The target is a Colicin D C-terminal domain-containing protein from unclassified Microcoleaceae, possibly just one domain of it.

Target sequence: MNFRKKSTPKKSKIIKSGKKCITKSGKKSRKHIKQSIKKRIYFQNKQLQEKFKHASDFGIQESWSLQNLTKFQIAIENHLQSSTTKVRRGTFRRMPVVHYFDPQTALNVFSDDKGYFISGWKLKENQLKAIIDTGNIGGG

Starting minibinder: QEEEISEEIIDFLERIYLRMQKQKKRLQEELLRRLAGPPGPGNPRDPRRTRRLAMIYMKFLEAVNAFEDILMRFLEKEDEKEQ

The predicted pose of the binder on its target:
């Protein structure tokens, strides 16, 4: 039984000054953390599989497989966390959704109001304008 | 005194969050590495091992989401105090 708890290695003291620096500058980090958490979406395997037909818009050119489904989910997660991705409440076919869209890539992913993934694809110019202007797509 | 304790708790939770994000990225990178090469020894074309890793990743995401819920409660409470 080693009693590492009784004696602290001298080298562990160096971490102390790093902690203080993080604490003092932590306000910017907390804003980034909050923004990242607000861009979360929950995935259900069945829904993600049904929408794999859009995976090529996210850079996945391979056919469906469990491995390529995971690549699709990771690509969506990376889109959600991109600094240029914006959030807009709106509709899809009159269904309330939250759009996570990037004007630079034209990619959009949307969730229901509980945060569950519904679908996503690369928007046409008129769809992107509709999300920016009203938040509503798919209803005409 | 109570504000000091809350601040230390938030700092601790932030450190845990950052470590969880680092592990999430490691799992993502391992999954992508297994999918990138041609089939062969150690290649991610073994669907059983890759499927298992994908399931581990999804379980880890559930834990991250739960932790983020807790962390967000503390961060929103901090915003209200500064208002």
């Amino acid at each position: 039984m080693n009693f590492r708890k009784k004696s602290t290695p001298k080298k562990s003291k160096i971490i102390k000054s790093g902690k203080k620096c993080i604490t003092k500058s932590g306000k910017k980090s907390r804003k980034h953390i909050k923004q990242s958490i607000k861009k979360r979406i929950y995935f259900q395997n069945k829904q993600l599989q049904e929408k794999f037909k859009h995976a090529s818009d996210f850079g996945i050119q391979e056919s469906w497989s469990l491995q390529n489904l995971t690549k699709f989910q990771i690509a969506i997660e990376n889109h959600l966390q991109s600094s240029t991705t914006k959030v807009r409440r709106g509709t899809f076919r009159r269904m309330p959704v939250v759009h996570y869209f990037d004007p630079q890539t034209a990619l959009n992913v949307f969730s229901d109001d509980k945060g569950y993934f519904i679908s996503g694809w690369k928007l046409k110019e008129n769809q992107l304008k509709a999300i920016i202007d009203t938040g509503n797509i798919g209803g005409g | 005194q109570e504000e000091e304790i809350s601040e230390e708790i938030i700092d601790f939770l932030e450190r845990i969050y950052l470590r969880m994000q680092k592990q999430k990225k490691r799992l993502q990178e391992e999954l992508l590495r297994r999918l990138a090469g041609p089939p062969g020894p150690g290649n991610p074309r073994d669907p059983r091992r890759t499927r298992r890793l994908a399931m581990i990743y999804m379980k880890f995401l559930e834990a991250v989401n739960a932790f983020e819920d807790i962390l967000m409660r503390f961060l929103e409470k901090e915003d209200e105090k500064e208002q």

All the structures and binding effects described here come from computer prediction, and none has been measured at the bench.

What does L61R, in the binder's second helix, do to the starting design?

Result: The substitution is predicted to be helpful. Leucine only grazes the target's Q73 and E77, whereas arginine lies against E77 and forms a salt bridge with it. The binder's Y17 and Q28 lose hydrogen bonds, but giving an acidic target residue a positive partner seems to outweigh that. This variant becomes the current lead.

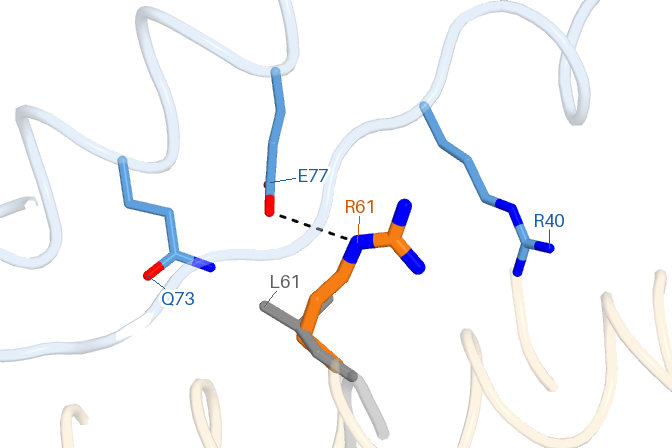
L61R beside the target's R40, Q73 and E77, with the old side chain in gray, the new one in orange and target residues in blue. Only one of the repeated predictions is pictured each time, with dashes for its possible hydrogen bonds; the description keeps to bonds found in a majority of the models.

How does R51K, earlier in the same helix, compare with the current lead?

Result: It is predicted to be harmless. Arginine rests against the target's L66, and lysine keeps that contact while also reaching Q67. Both are long and positive, so they probably do much the same job. R51 stays.

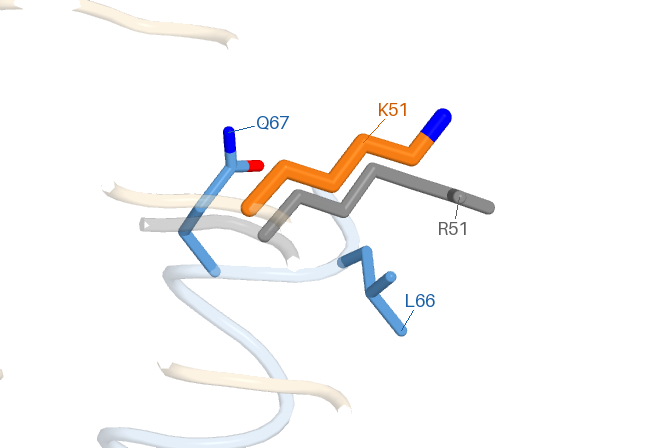
R51K with the target's L66 and Q67.

What happens with N65F, which faces a target loop?

Result: The prediction is that it is helpful. Asparagine touches the target's Y42 and has a backbone hydrogen bond to R40. Phenylalanine keeps that bond and spreads across R40, I41 and Y42, so a broad nonpolar ring appears to suit this loop better than a small amide. The binder's Q28 also regains its hydrogen bond to target E77. N65F joins the current lead.

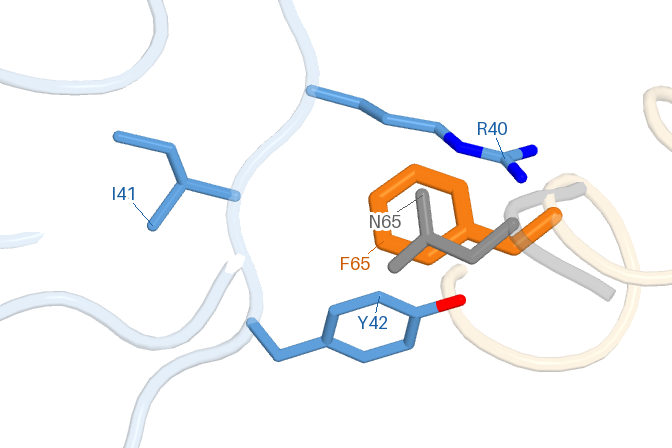
N65F at the target's R40, I41 and Y42.

What about a tyrosine in each helix, L31Y/F65Y?

Result: This pair is predicted to be harmful. Y31 keeps leucine's contacts with the target's T70 and I74 and adds a hydrogen bond to the backbone of Q67. Y65 stays against target R40 and Y42, but trades nonpolar contact with I41 for a hydrogen bond to its backbone. New hydrogen bonds do not guarantee a gain, perhaps because polar groups must shed water to form them. Neither substitution can be blamed individually, and both are dropped.

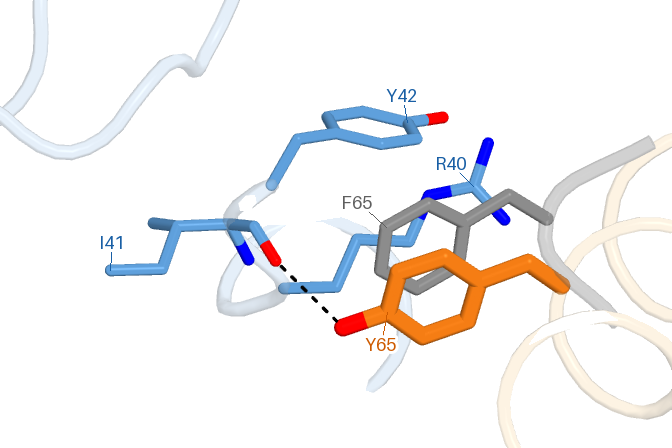
F65Y with the target's R40, I41 and Y42.

How does the binder respond to E7V/D69N?

Result: The variant is predicted to be very harmful. E7, in the first helix, loses its salt bridge to target R30, leaving a valine that merely brushes I22. D69, in the second, loses its bridge to target R40, and asparagine only skims Y42. The binder shifts on the target. Lost charge pairing is a plausible cause, though this variant cannot separate the two sites. The current lead stands.

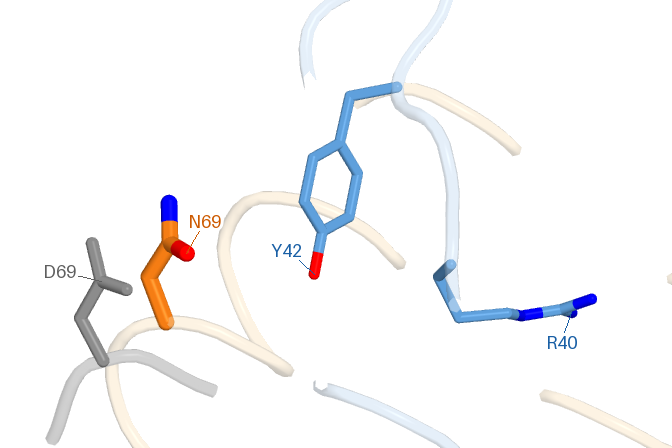
D69N near the target's R40 and Y42.

Next, what is the effect of L35M/A54I?

Result: Together they are predicted to be helpful. Methionine, in the first helix, preserves leucine's contacts with the target's Q67, T70 and K71 and adds a backbone hydrogen bond to K71. In the second helix, alanine has no consistent contact, while isoleucine reaches target L66 and T70. Fuller nonpolar coverage of this target helix may explain the gain. Both substitutions are carried into the current lead.

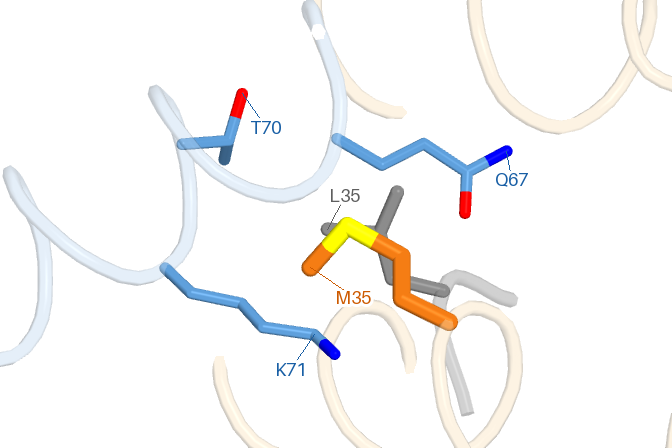
L35M against the target's Q67, T70 and K71.

What comes of introducing two charges with Q28E/L71R?

Result: The pair is predicted to be severely harmful. In the current lead, Q28 lies against target I74 and hydrogen-bonds to E77, while L71 is at the fringe of target I33. The variant cannot be placed reliably on the target, so its contacts are unknown. Glutamate could repel E77, and arginine could disturb a nonpolar spot, but both explanations are conjecture. Neither is kept.

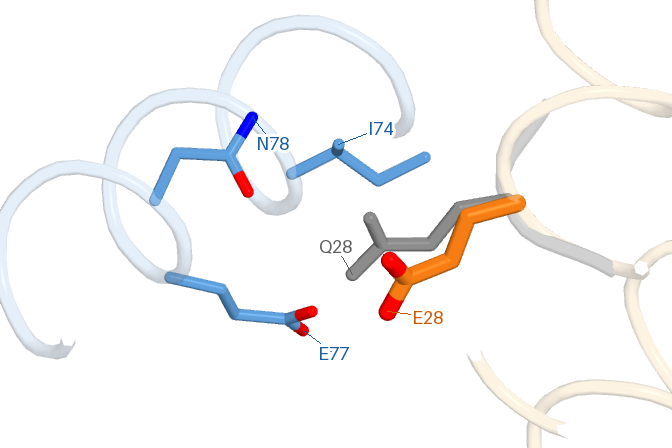
Q28E, with the variant laid onto the earlier design's pose, near the target's I74, E77 and N78.

Does P38V, in the loop between the binder's helices, change anything?

Result: Harmless is the prediction. Neither proline nor valine makes lasting contact with the target, which probably explains the indifference. P38 remains.

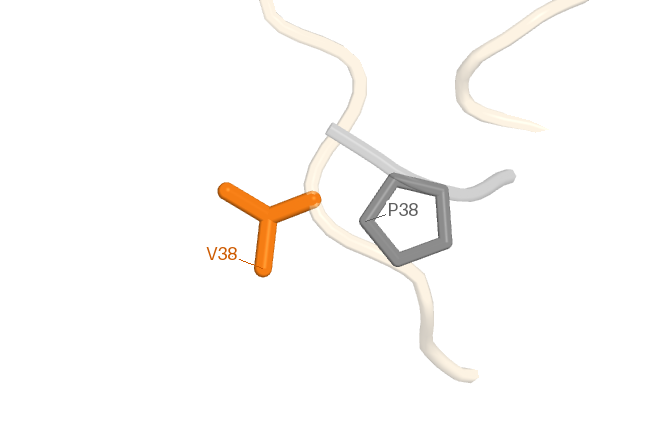
P38V, with no target residue close enough to be drawn.

How does D79Y/E82W, near the end of the second helix, fare?

Result: It is predicted to be highly harmful. D79 and E82 form salt bridges with the target's K34 and K27, respectively. Tyrosine hardly reaches K34, and tryptophan settles against target I22 instead of K27. The rings seem a poor exchange for acids on this positive surface, although their separate effects are unknown. The variant is set aside.

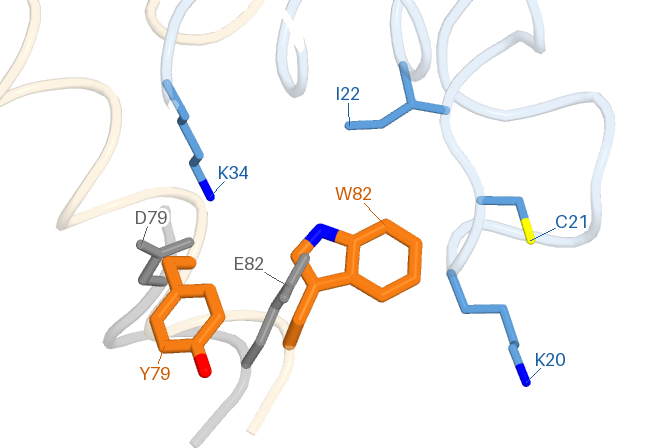
E82W and D79Y, with the old binder laid onto the new pose, near the target's K20, C21, I22 and K34.

What if the substitutions are E7T/D79E?

Result: These are predicted to be harmless. Threonine gives up E7's salt bridge and only grazes target R30, while glutamate maintains D79's bridge to target K34. Either acid appears able to serve at position 79. With no gain, the current lead is unchanged.

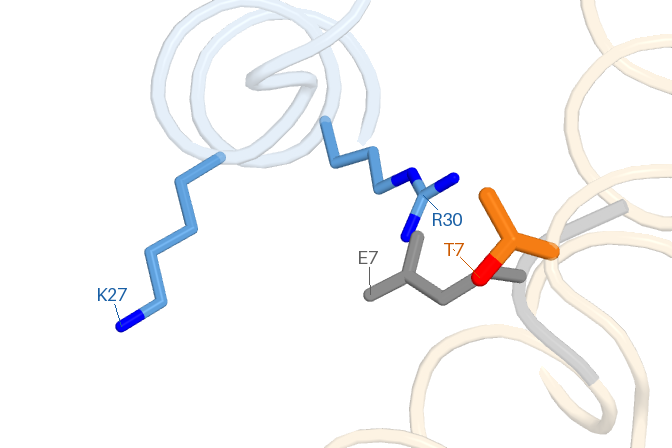
E7T beside the target's K27 and R30.

What does E76N do in the second helix?

Result: This substitution is also predicted to be harmless. E76 has no stable target partner, and asparagine just brushes target K34. The binder's E78 loses its salt bridge to target R30 at no evident cost, perhaps because other acids still surround that arginine. E76 is retained.

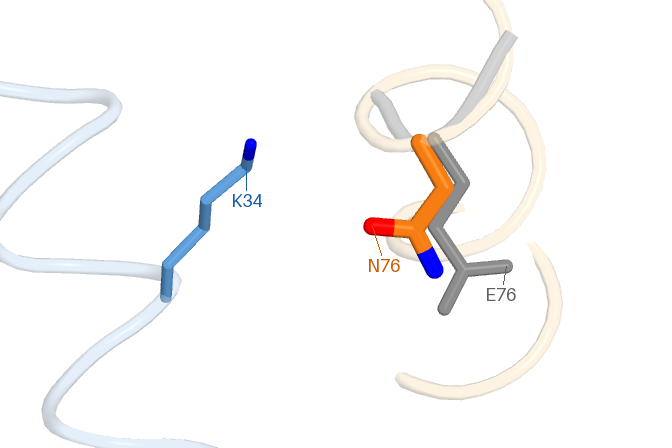
E76N near the target's K34, with the old binder laid onto the new pose.

And E7T on its own?

Result: Alone, it is predicted to be harmless. The salt bridge to target R30 again gives way to a glancing contact, so that bridge looks dispensable. This points toward D69N as the trouble in E7V/D69N, though valine is not threonine and D69N is never tested alone. The current lead keeps E7.

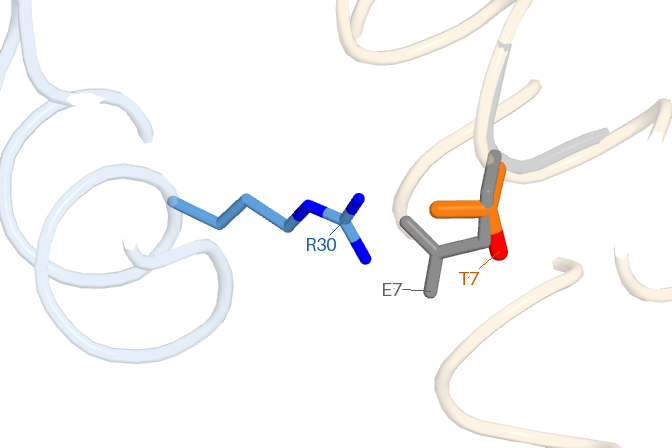
E7T near the target's R30, with the old binder laid onto the new pose.

What follows from shortening a first-helix side chain with M35A?

Result: The shorter residue is predicted to be harmless. Methionine spans the target's Q67, T70 and K71, whereas alanine touches only K71 and lacks the backbone hydrogen bond. Since so much can go without penalty, A54I probably supplied most of the benefit of L35M/A54I. M35 stays in place.

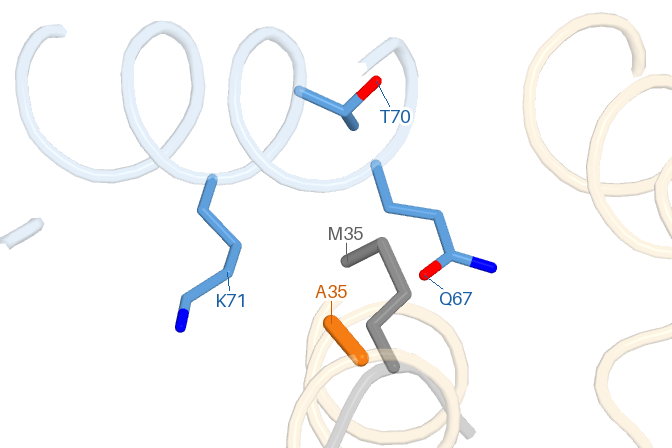
M35A with the target's Q67, T70 and K71.

Where does E14I/D79E leave the design?

Result: The combination is predicted to be harmless. In the first helix, isoleucine loses E14's salt bridge to target R30 but still lies against R30 and I33. E79 again pairs with target K34. Side-chain contact may therefore count for more than charge at position 14. The current lead is not replaced.

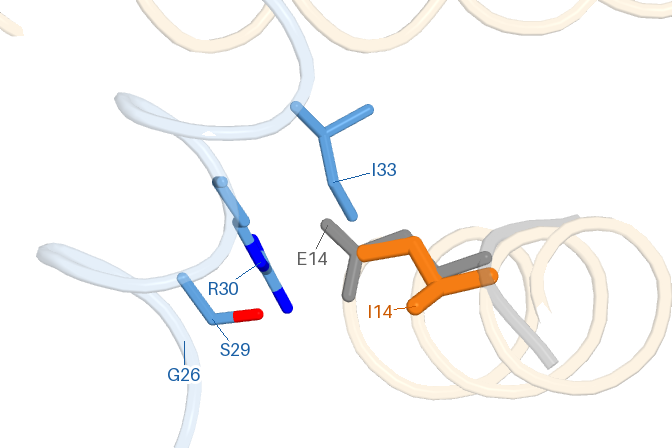
E14I among the target's G26, S29, R30 and I33.

What is the effect of L31A, in the first helix?

Result: Alanine here is predicted to be harmful. By now L31 only skims target T70, and alanine makes no regular contact, a difference too small to explain the outcome directly. However, the binder's Q28 and Y57 lose interactions with target E77, and I54 loses touch with target L66. Leucine may help hold these neighbors in position, and it is kept.

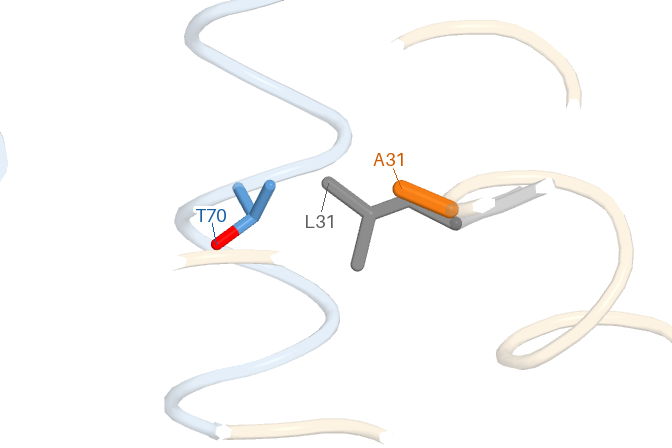
L31A beside the target's T70.

What does a charge reversal, E82R, do at the binder's tail?

Result: The reversal is predicted to be harmless. The salt bridge to target K27 disappears, and arginine finds no consistent partner. A residue so near the chain's end may simply turn toward water. This hints that the damage from D79Y/E82W came from position 79 or from the added bulk. E82 remains in the current lead.

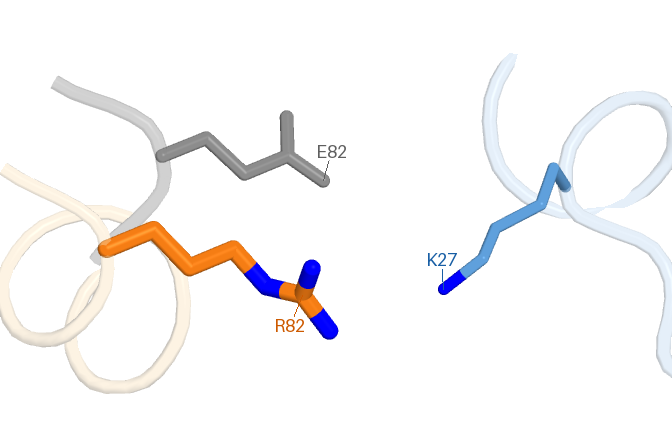
E82R near the target's K27, with the old binder laid onto the new pose.

How does E14G/E68L play out?

Result: It is predicted to be strongly harmful. Glycine gives up E14's salt bridge and close contacts with target R30 and I33, only brushing S29 and I33. Leucine, in the second helix, keeps E68's contacts with target I37 and R40 but cannot form its salt bridge to R40. The binder shifts position. Since isoleucine is tolerated at 14, likely causes are the missing side chain there, glycine's tendency to weaken helices, the lost charge at 68, or a mixture. Both substitutions are discarded.

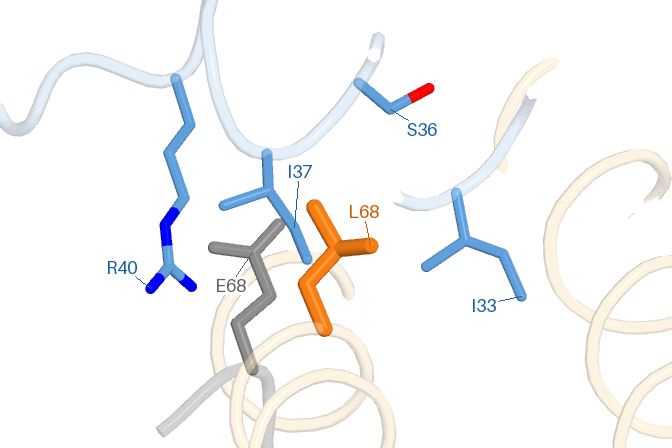
E68L with the target's I33, S36, I37 and R40.

What about a larger side chain in the first helix, I10W?

Result: Tryptophan is predicted to be harmless. Like isoleucine, it rests against target R30, although the binder's D11 and E14 lose their salt bridges to that residue. The ring may compensate by lying against the arginine, or those bridges may matter little. I10 is kept.

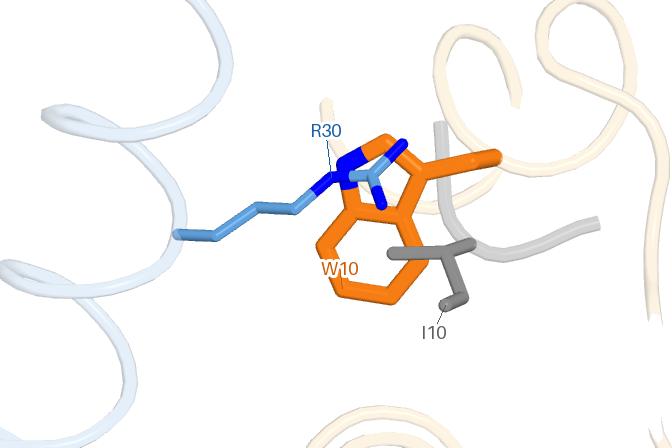
I10W against the target's R30.

The best design overall is the current lead, L35M/A54I/L61R/N65F. It is predicted to bind far better than the starting design, and its interface is modelled with confidence.

Final sequence: QEEEISEEIIDFLERIYLRMQKQKKRLQEELLRRMAGPPGPGNPRDPRRTRRLIMIYMKFREAVFAFEDILMRFLEKEDEKEQ

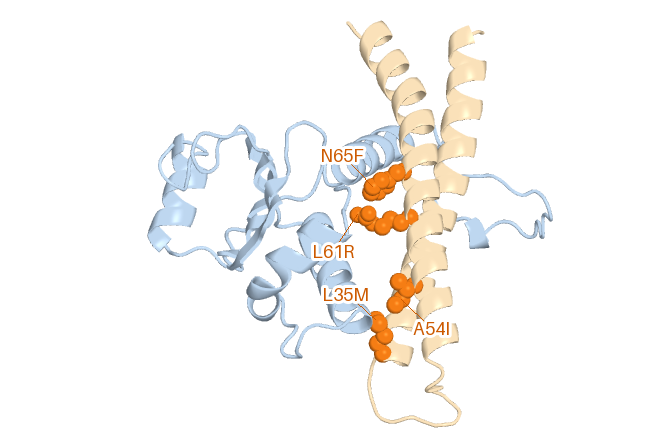
The whole final complex, with the target in pale blue, the binder in pale orange and side chains that differ from the start as orange spheres.

So what does this target want from a binder? The predictions favor an arginine at binder position 61 to pair with target E77, alongside the hydrogen-bonding Q28 and Y57. They favor a nonpolar ring at 65 across the target's R40, I41 and Y42, and probably a larger nonpolar residue at 54 against L66 and T70. Leucine is preferred at 31, apparently as support for its neighbors.

On the target's positive face, the predictions favor keeping acids at binder positions 68 and 69 for R40 and at 79 for K34, with a substantial side chain at 14, though this evidence comes from paired substitutions. Individual salt bridges to target R30 and K27 look expendable, and binder positions 10, 35, 38, 51 and 76 accept the alternatives tried. The changes to avoid are shrinking L31 and the combinations that fare poorly: tyrosines at 31 and 65, new charges at 28 and 71, aromatics at 79 and 82, and pairs that remove an acid facing target R40.